# Side-chain changes in a nanobody against cytidylate kinase

A lone histidine sits beside the hydrophobic helix surfaces that make up part of this site on cytidylate kinase from Bacillota. The helices also carry glutamates, and the neighbouring loops hold tyrosines and aspartates.

Target sequence: MSKKVITIAREYGSGGRLIAQKVAEKLGIVYYDNEVIDLAAKEMGFDVDVIRKVSEEKSSGFMYSLSSSAFTLPLNDQVYTMQSKIIRHLASYDACIIVSGCADYILEDFDNVLKVFIHAPLESRIRRVKEDYKENHSDLKKYVVKKDKTRSNYYNYYTTKKWGRLKNFDLTINSDLGINEAADIISKLYLEGKF

Starting nanobody (VHH) sequence: ELQLVESGGGLVQAGGSLTVSCAASGFDISQYNMGWSRQAPGKERELVAYISFFGLTKYEDTVKGRFTISRDNAKNTLYLQMNSLKPEDTAMYYCARPPLRPRGEKYWGQGTQVTVSG

Predicted starting complex, target first:
Amino acid sequence: MSKKVITIAREYGSGGRLIAQKVAEKLGIVYYDNEVIDLAAKEMGFDVDVIRKVSEEKSSGFMYSLSSSAFTLPLNDQVYTMQSKIIRHLASYDACIIVSGCADYILEDFDNVLKVFIHAPLESRIRRVKEDYKENHSDLKKYVVKKDKTRSNYYNYYTTKKWGRLKNFDLTINSDLGINEAADIISKLYLEGKF
Amino acid sequence: ELQLVESGGGLVQAGGSLTVSCAASGFDISQYNMGWSRQAPGKERELVAYISFFGLTKYEDTVKGRFTISRDNAKNTLYLQMNSLKPEDTAMYYCARPPLRPRGEKYWGQGTQVTVSG
Repeated sequence: MSKKVITIAREYGSGGRLIAQKVAEKLGIVYYDNEVIDLAAKEMGFDVDVIRKVSEEKSSGFMYSLSSSAFTLPLNDQVYTMQSKIIRHLASYDACIIVSGCADYILEDFDNVLKVFIHAPLESRIRRVKEDYKENHSDLKKYVVKKDKTRSNYYNYYTTKKWGRLKNFDLTINSDLGINEAADIISKLYLEGKF
Repeated sequence: ELQLVESGGGLVQAGGSLTVSCAASGFDISQYNMGWSRQAPGKERELVAYISFFGLTKYEDTVKGRFTISRDNAKNTLYLQMNSLKPEDTAMYYCARPPLRPRGEKYWGQGTQVTVSG
């Protein structure tokens, strides 16, 4: 029997991680956010010390040998590949929630994955970043917009889809409806929905 | 109620082998990072072996090549196989669940004593 998985992508400051935490509590399952996944991907990268022992990166193109085993991916492609492996591993073993911007695409060939996108009006997201996250930046609006642009660029590049499109997800929720209310909706669909 | 219960410690001759076990309850060990720590008398507790939720293992330099961490997800049990044991391996061995996140909670068992004679 395949395990049910929830993926949560979100706009910066929309409270997607907070909603994931509440859903995890309600369902009694583990959630993995970008912090956990990125740390795991970094550990995988550090364990390939043989490749990294070529420590003098003279920054030359000579390192791009065409031998199949010697192909060296750019660092960001290596990180995406490792993150993808981790996300697929998590989805294969047990029920969980994965809070990651590309998980909807990474798991598109999996059964029993509920794909969710959390959004909110820009003003609400700025307020959450300032008041709840307590982040101090010289221009909060510009900072929040830049964070979303970075997420959009990353998603579009690796998935060849458009970030935030409704058709990429089974469910999109405006978190201004309430963090607890959004968590209730997601939990109900997880338990009772067809996906 | 989260519980970690170690067993399998004992007295062993230098050069010998021993496996210690940790039965976990209240959570699924396949979803967390797990590890073994040890504490010798008068010394600080140190992490000696680690296994990540995705199966990556790491070892303290002094045990690398001699100790093997593994888990049986069906039994929800963590293992430490210790080979080529030395007197300096004598310690209380604790099963640990390190935090997934820097500010997360860390959990320990009661420990099992390993004593290496010789």

Nothing was measured in a laboratory: every structure and outcome came from a computational prediction. Residues are numbered sequentially along each chain, not by an antibody scheme. Each variant was compared with the working design, meaning the best design up to that point.

## R101L

In the model, R101L appeared to leave the nanobody far worse at binding. In CDR3, R101 had formed a salt bridge with target D33, hydrogen-bonded to the backbone of target Y31 and lain against target Y31, E35 and V36. The variant could not be placed reliably. Leucine offers neither charge nor a side-chain hydrogen-bond donor, which probably accounted for the loss.

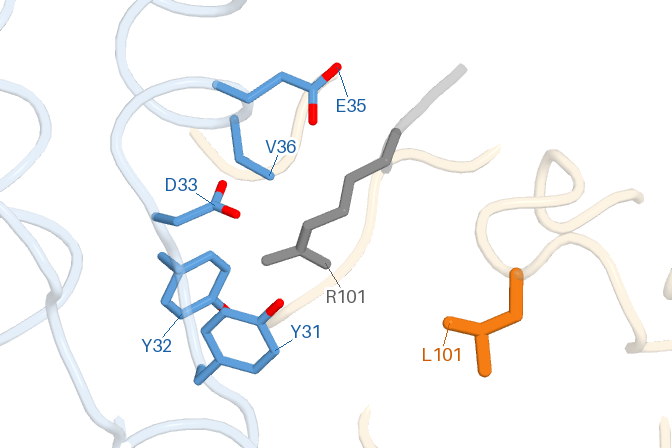
R101L overlaid on the earlier pose, with the old side chain in gray, the new in orange and target Y31, Y32, D33, E35 and V36 in blue. Here and below, any dashes link polar atoms that lie close in one sampled model; the text goes by what most predictions agree on, which may be fewer bonds.

## R101F

With R101F, predicted binding declined steeply, and no dependable complex emerged. Phenylalanine supplies more surface than leucine but cannot reproduce arginine's polar bonds to target D33 and Y31, so bulk alone seemed insufficient.

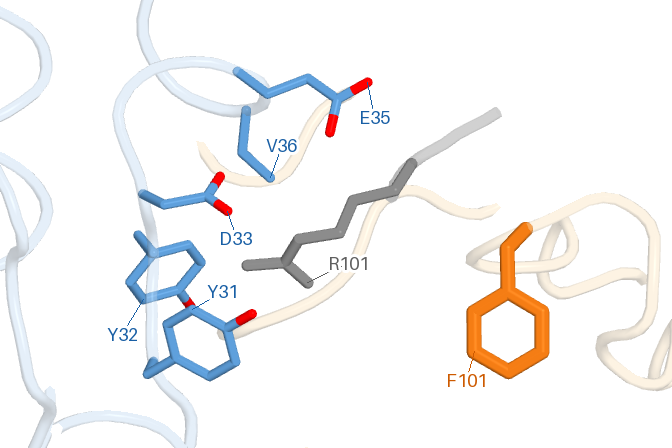
R101F overlaid on the earlier pose, near target Y31, D33, E35 and V36.

## D28R

For the D28R variant, predicted affinity improved. In CDR1, D28 had held a negative charge close to target D94, whereas arginine rested against that aspartate and formed a salt bridge. Turning a likely repulsion into an attraction was the simplest explanation. D28R entered the working design.

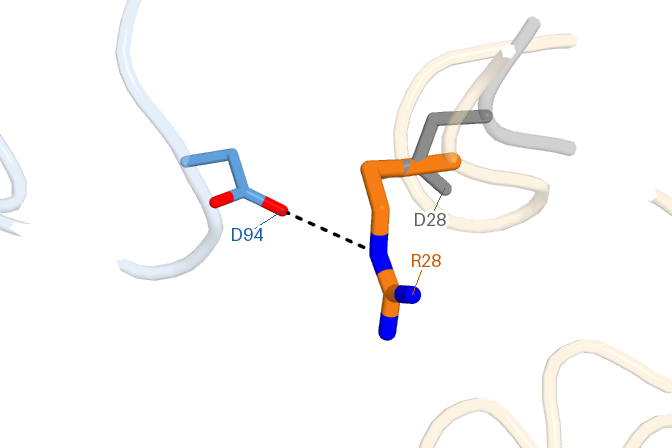
D28R beside target D94.

## S30R

S30R registered a large drop in predicted affinity. The CDR1 serine had rested on target Y93. Arginine also reached target V30 and D94 and hydrogen-bonded to target Y32 and the backbone of D94 and A95, but the nanobody shifted. Although other contacts formed, binder R28 lost its salt bridge, and binder Q31 lost its backbone bond to target Y32 and its packing against target D94. The long side chain seemed to gain its contacts at its neighbours' expense.

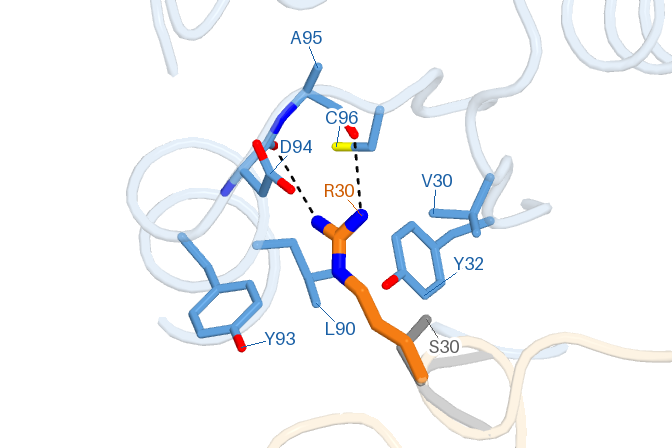
S30R near target V30, Y32, Y93, D94 and A95, with the old binder overlaid on the new pose.

## F54M

The computed verdict on F54M was beneficial. In CDR2, phenylalanine had touched target A40, M44 and H89; methionine kept the latter two and exchanged A40 for I86. Elsewhere, binder F53 lost contact with target I86, and binder R103 gained a salt bridge with target E35. A flexible hydrophobic chain may have fitted between the helices better than a rigid ring. F54M was carried forward with D28R.

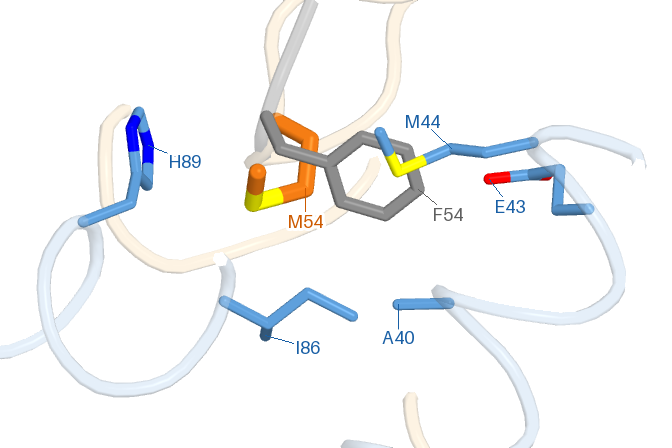
F54M among target A40, E43, M44, I86 and H89.

## R101F with R28 and M54 present

Modelled on the updated working design, R101F again appeared to weaken binding greatly. Arginine had still been bonded to target D33 and the Y31 backbone, and without it no credible placement was found. The gains in the other loops evidently could not compensate.

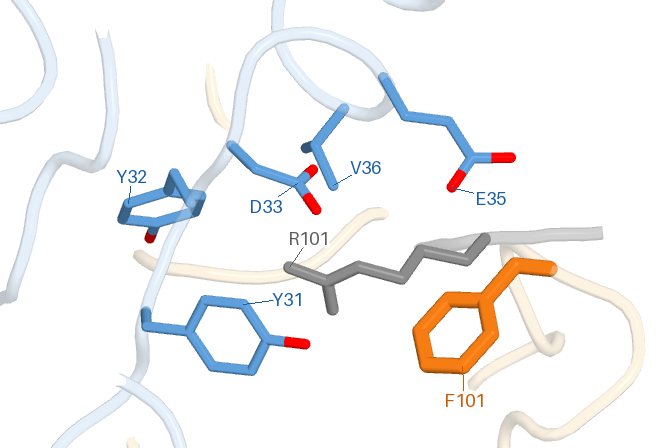
R101F superimposed on the earlier pose, beside target Y31, D33, E35 and V36.

## L100F

The change L100F brought a sharp decline in predicted binding. This CDR3 leucine had leaned on target V36, and the variant had no trustworthy bound arrangement. A rigid ring may have fitted poorly, although there were no contacts to confirm it.

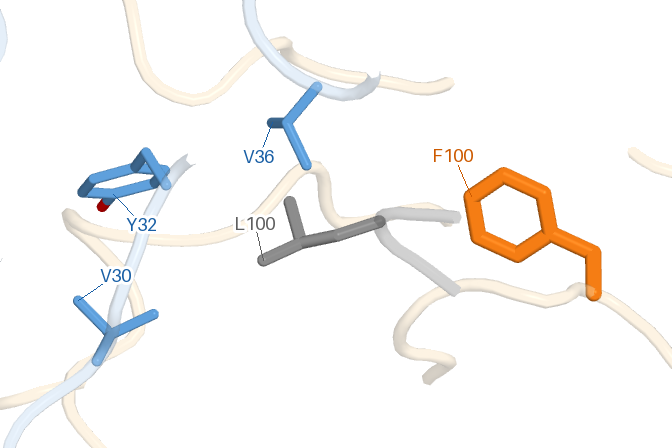
L100F overlaid on the earlier pose, near target V30, Y32 and V36.

## Y50K

For Y50K, expected affinity held about steady. The CDR2 tyrosine had packed against and hydrogen-bonded to target E43, and lysine substituted a salt bridge to the same residue. Binder L100 gained contact with target Y32, while binder R103 lost its bridge to target E35. These exchanges may have roughly cancelled, and the working design kept Y50.

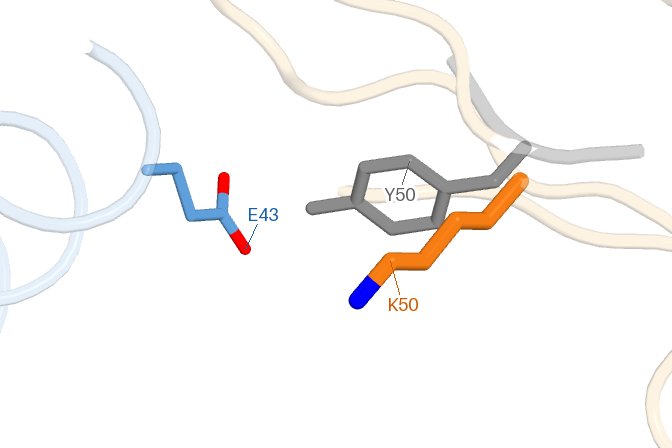
Y50K beside target E43.

## S52H

S52H sent predicted affinity far down. In CDR2, serine had only grazed target E43, yet with histidine the model could not settle on a complex. That faint contact did not explain the loss; the position may have lacked room for a ring.

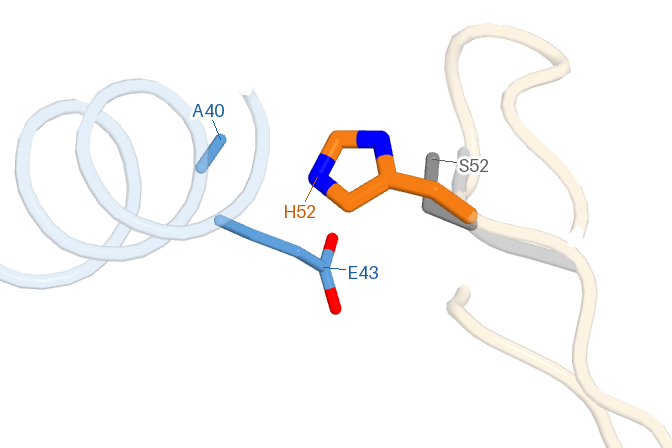
S52H overlaid on the earlier pose, near target A40 and E43.

## Q31F

The prediction judged Q31F detrimental. In CDR1, glutamine had touched target V30 and D94 and hydrogen-bonded to the backbone of target A95. Phenylalanine kept the main-chain bond to target Y32 and packed against target Y32, D94 and C96, but the A95 bond disappeared, as did the bridge from binder R103 to target E35. The ring's packing apparently did not repay the lost polar contacts.

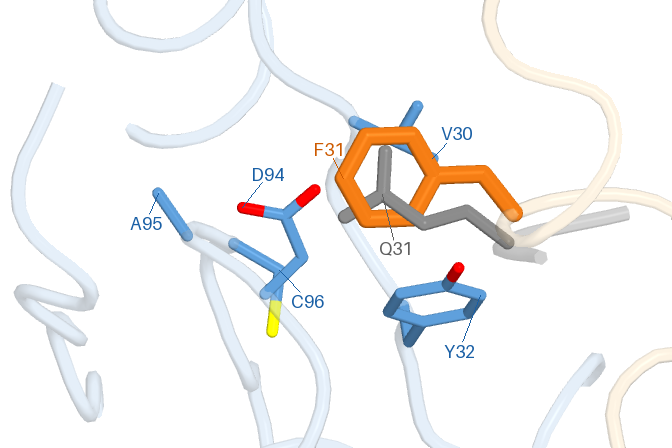
Q31F among target V30, Y32, D94, A95 and C96.

## S30I

In the model, S30I appeared to make the nanobody a better binder. Serine by then only brushed target Y93 and D94, whereas isoleucine packed against Y93, and binder Q31 gained a hydrogen bond to the backbone of target D94. A compact hydrophobic group probably suited the tyrosine ring without displacing its neighbours as arginine had. S30I joined D28R and F54M in the working design.

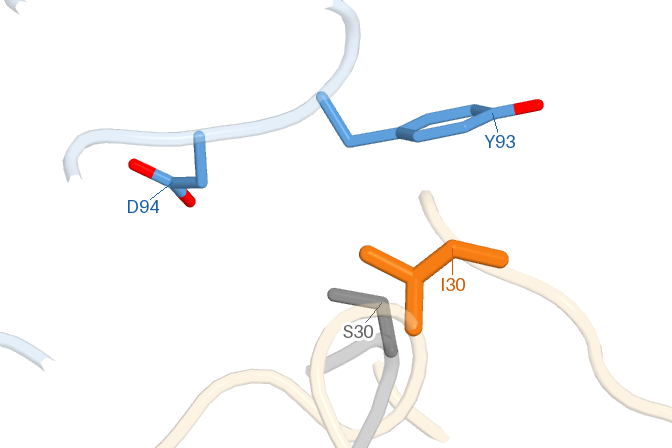
S30I beside target Y93 and D94.

## L100Y

With L100Y, computed binding declined. Leucine at this stage touched target Y32 and V36. Tyrosine kept both, added target V30 and hydrogen-bonded to the backbone of target Y31, while contact with target E35 passed from binder R101 to P102. The added contacts did not explain the decline, though R101 may have been disturbed. The new hydrogen bond might explain why the penalty was milder than phenylalanine's.

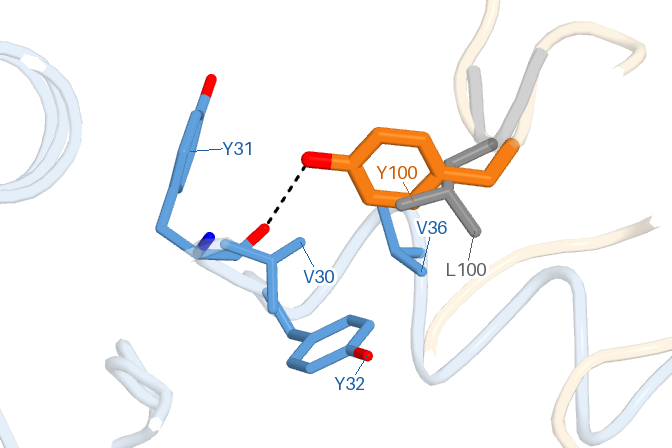
L100Y among target V30, Y31, Y32 and V36.

## I30L

For the I30L variant, predicted affinity was essentially unchanged. Leucine lay against target Y93 as isoleucine had, suggesting that hydrophobic contact mattered more than where the chain branched. The working design retained I30.

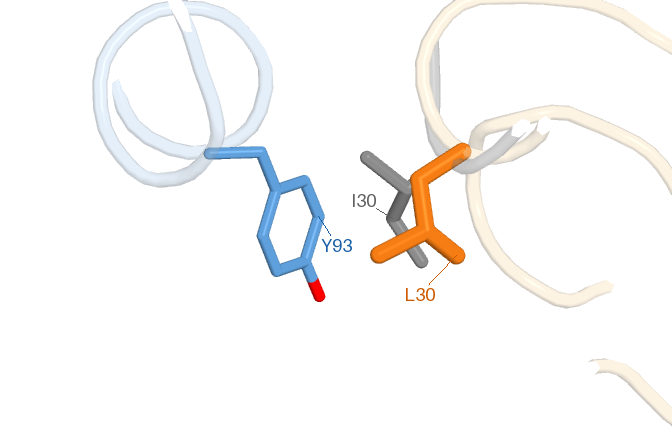
I30L beside target Y93.

## L100K

L100K registered a large fall in expected affinity. Leucine had covered target Y32 and V36, and the lysine variant could not be positioned with confidence. Bringing a charge against this largely nonpolar surface was probably costly.

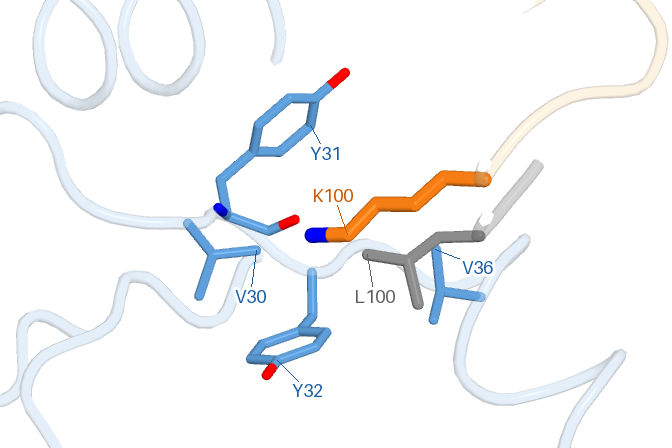
L100K overlaid on the earlier pose, near target V30, Y31, Y32 and V36.

## S52V

The computed verdict on S52V was strongly detrimental. Serine had sat just within reach of target E43, but the nanobody moved, leaving valine faintly touching target Y80 and T81. Binder Q31 lost its bond to the target D94 backbone, binder F53 its bond to target H89, and binder L56 its contact with target E43. Together with S52H, this suggested a need for serine's small size or its hydroxyl.

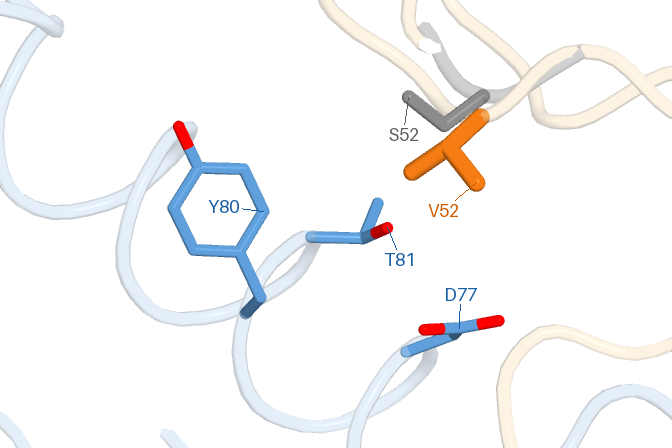
S52V near target D77, Y80 and T81, with the old binder overlaid on the new pose.

## Q31V

As modelled, Q31V left the nanobody much worse at binding. Valine preserved the packing against target V30 and D94 and the main-chain bond to target Y32, which binder F53 now also touched. It could not make glutamine's hydrogen bonds to the backbone of target D94 and A95. As with Q31F, losing the amide was the likely cause.

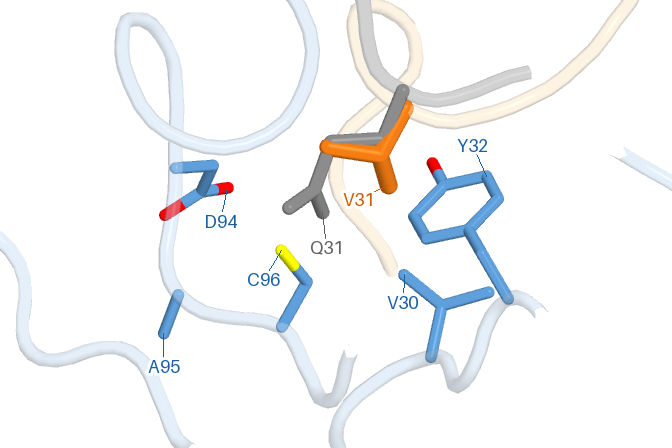
Q31V among target V30, Y32, D94, A95 and C96.

## R101Y

The change R101Y produced a severe decline in predicted binding. The placement became uncertain once arginine's bonds to target D33 and Y31 were removed. Tyrosine can donate a hydrogen bond, but that apparently could not replace a positively charged group.

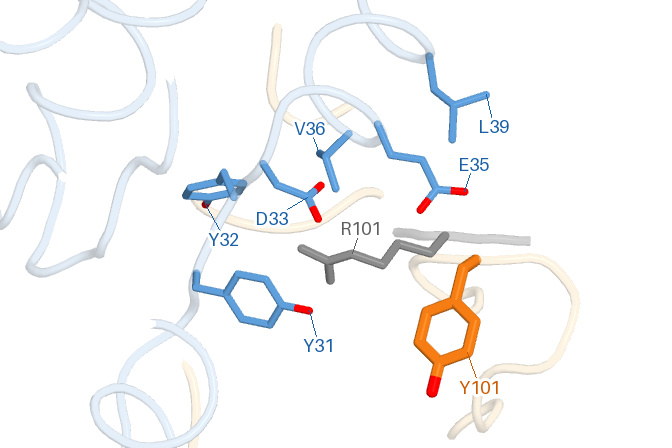
R101Y overlaid on the earlier pose, near target Y31, D33, E35, V36 and L39.

## R101S

For R101S, expected affinity fell steeply, again without a reliable complex. Serine could offer neither the salt bridge to target D33 nor arginine's reach across target Y31, E35 and V36. Since small, aliphatic and aromatic replacements all fared badly, charge and length together probably mattered.

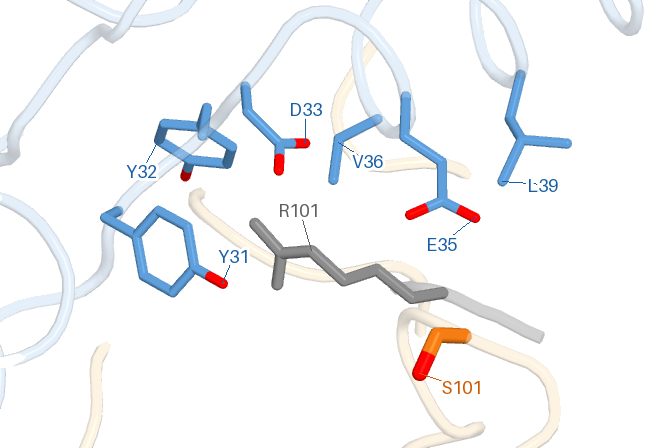
R101S overlaid on the earlier pose, near target Y31, D33, E35, V36 and L39.

## D28R, S30I and F54M together

The best design carried D28R, S30I and F54M. It was predicted to bind far better than the starting nanobody, and its interface was modelled with confidence.

Final sequence: ELQLVESGGGLVQAGGSLTVSCAASGFRIIQYNMGWSRQAPGKERELVAYISFMGLTKYEDTVKGRFTISRDNAKNTLYLQMNSLKPEDTAMYYCARPPLRPRGEKYWGQGTQVTVSG

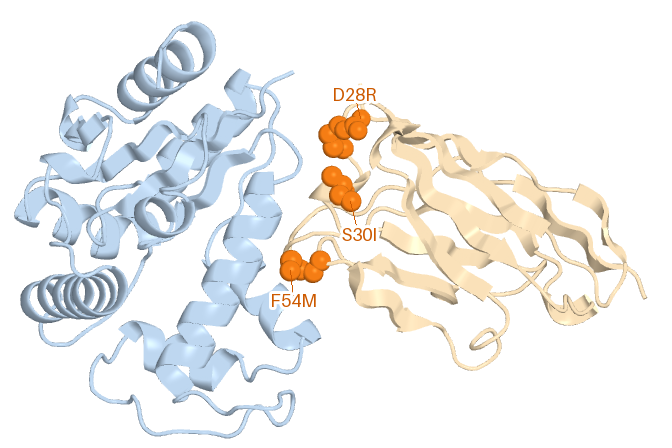
The final complex, with the target in pale blue, the binder in pale orange and the side chains changed by D28R, S30I and F54M as orange spheres.

Along the target's loops, the predictions favored polar side chains with specific partners: arginine at binder position 101 for target D33 and the Y31 backbone, glutamine at 31 for the backbone of target D94 and A95, and arginine at 28 for the charge of target D94.

On the nonpolar surfaces, they favored moderately sized hydrophobic side chains: isoleucine or leucine at binder position 30 against target Y93, methionine at 54 against target M44, I86 and H89, and leucine at 100 against target Y32 and V36. Opposite target E43, tyrosine and lysine served about equally at binder position 50. Binder Y32, F53 and L56 also lined the interface, but no alternatives were tried there.

The predictions argued against replacing binder R101 or Q31, leaving an acid at 28, enlarging S52, placing arginine at 30, or putting a ring or lysine at 100. Extra contacts were not enough on their own, and the favored changes improved the local fit while keeping the pose and its key polar bonds intact.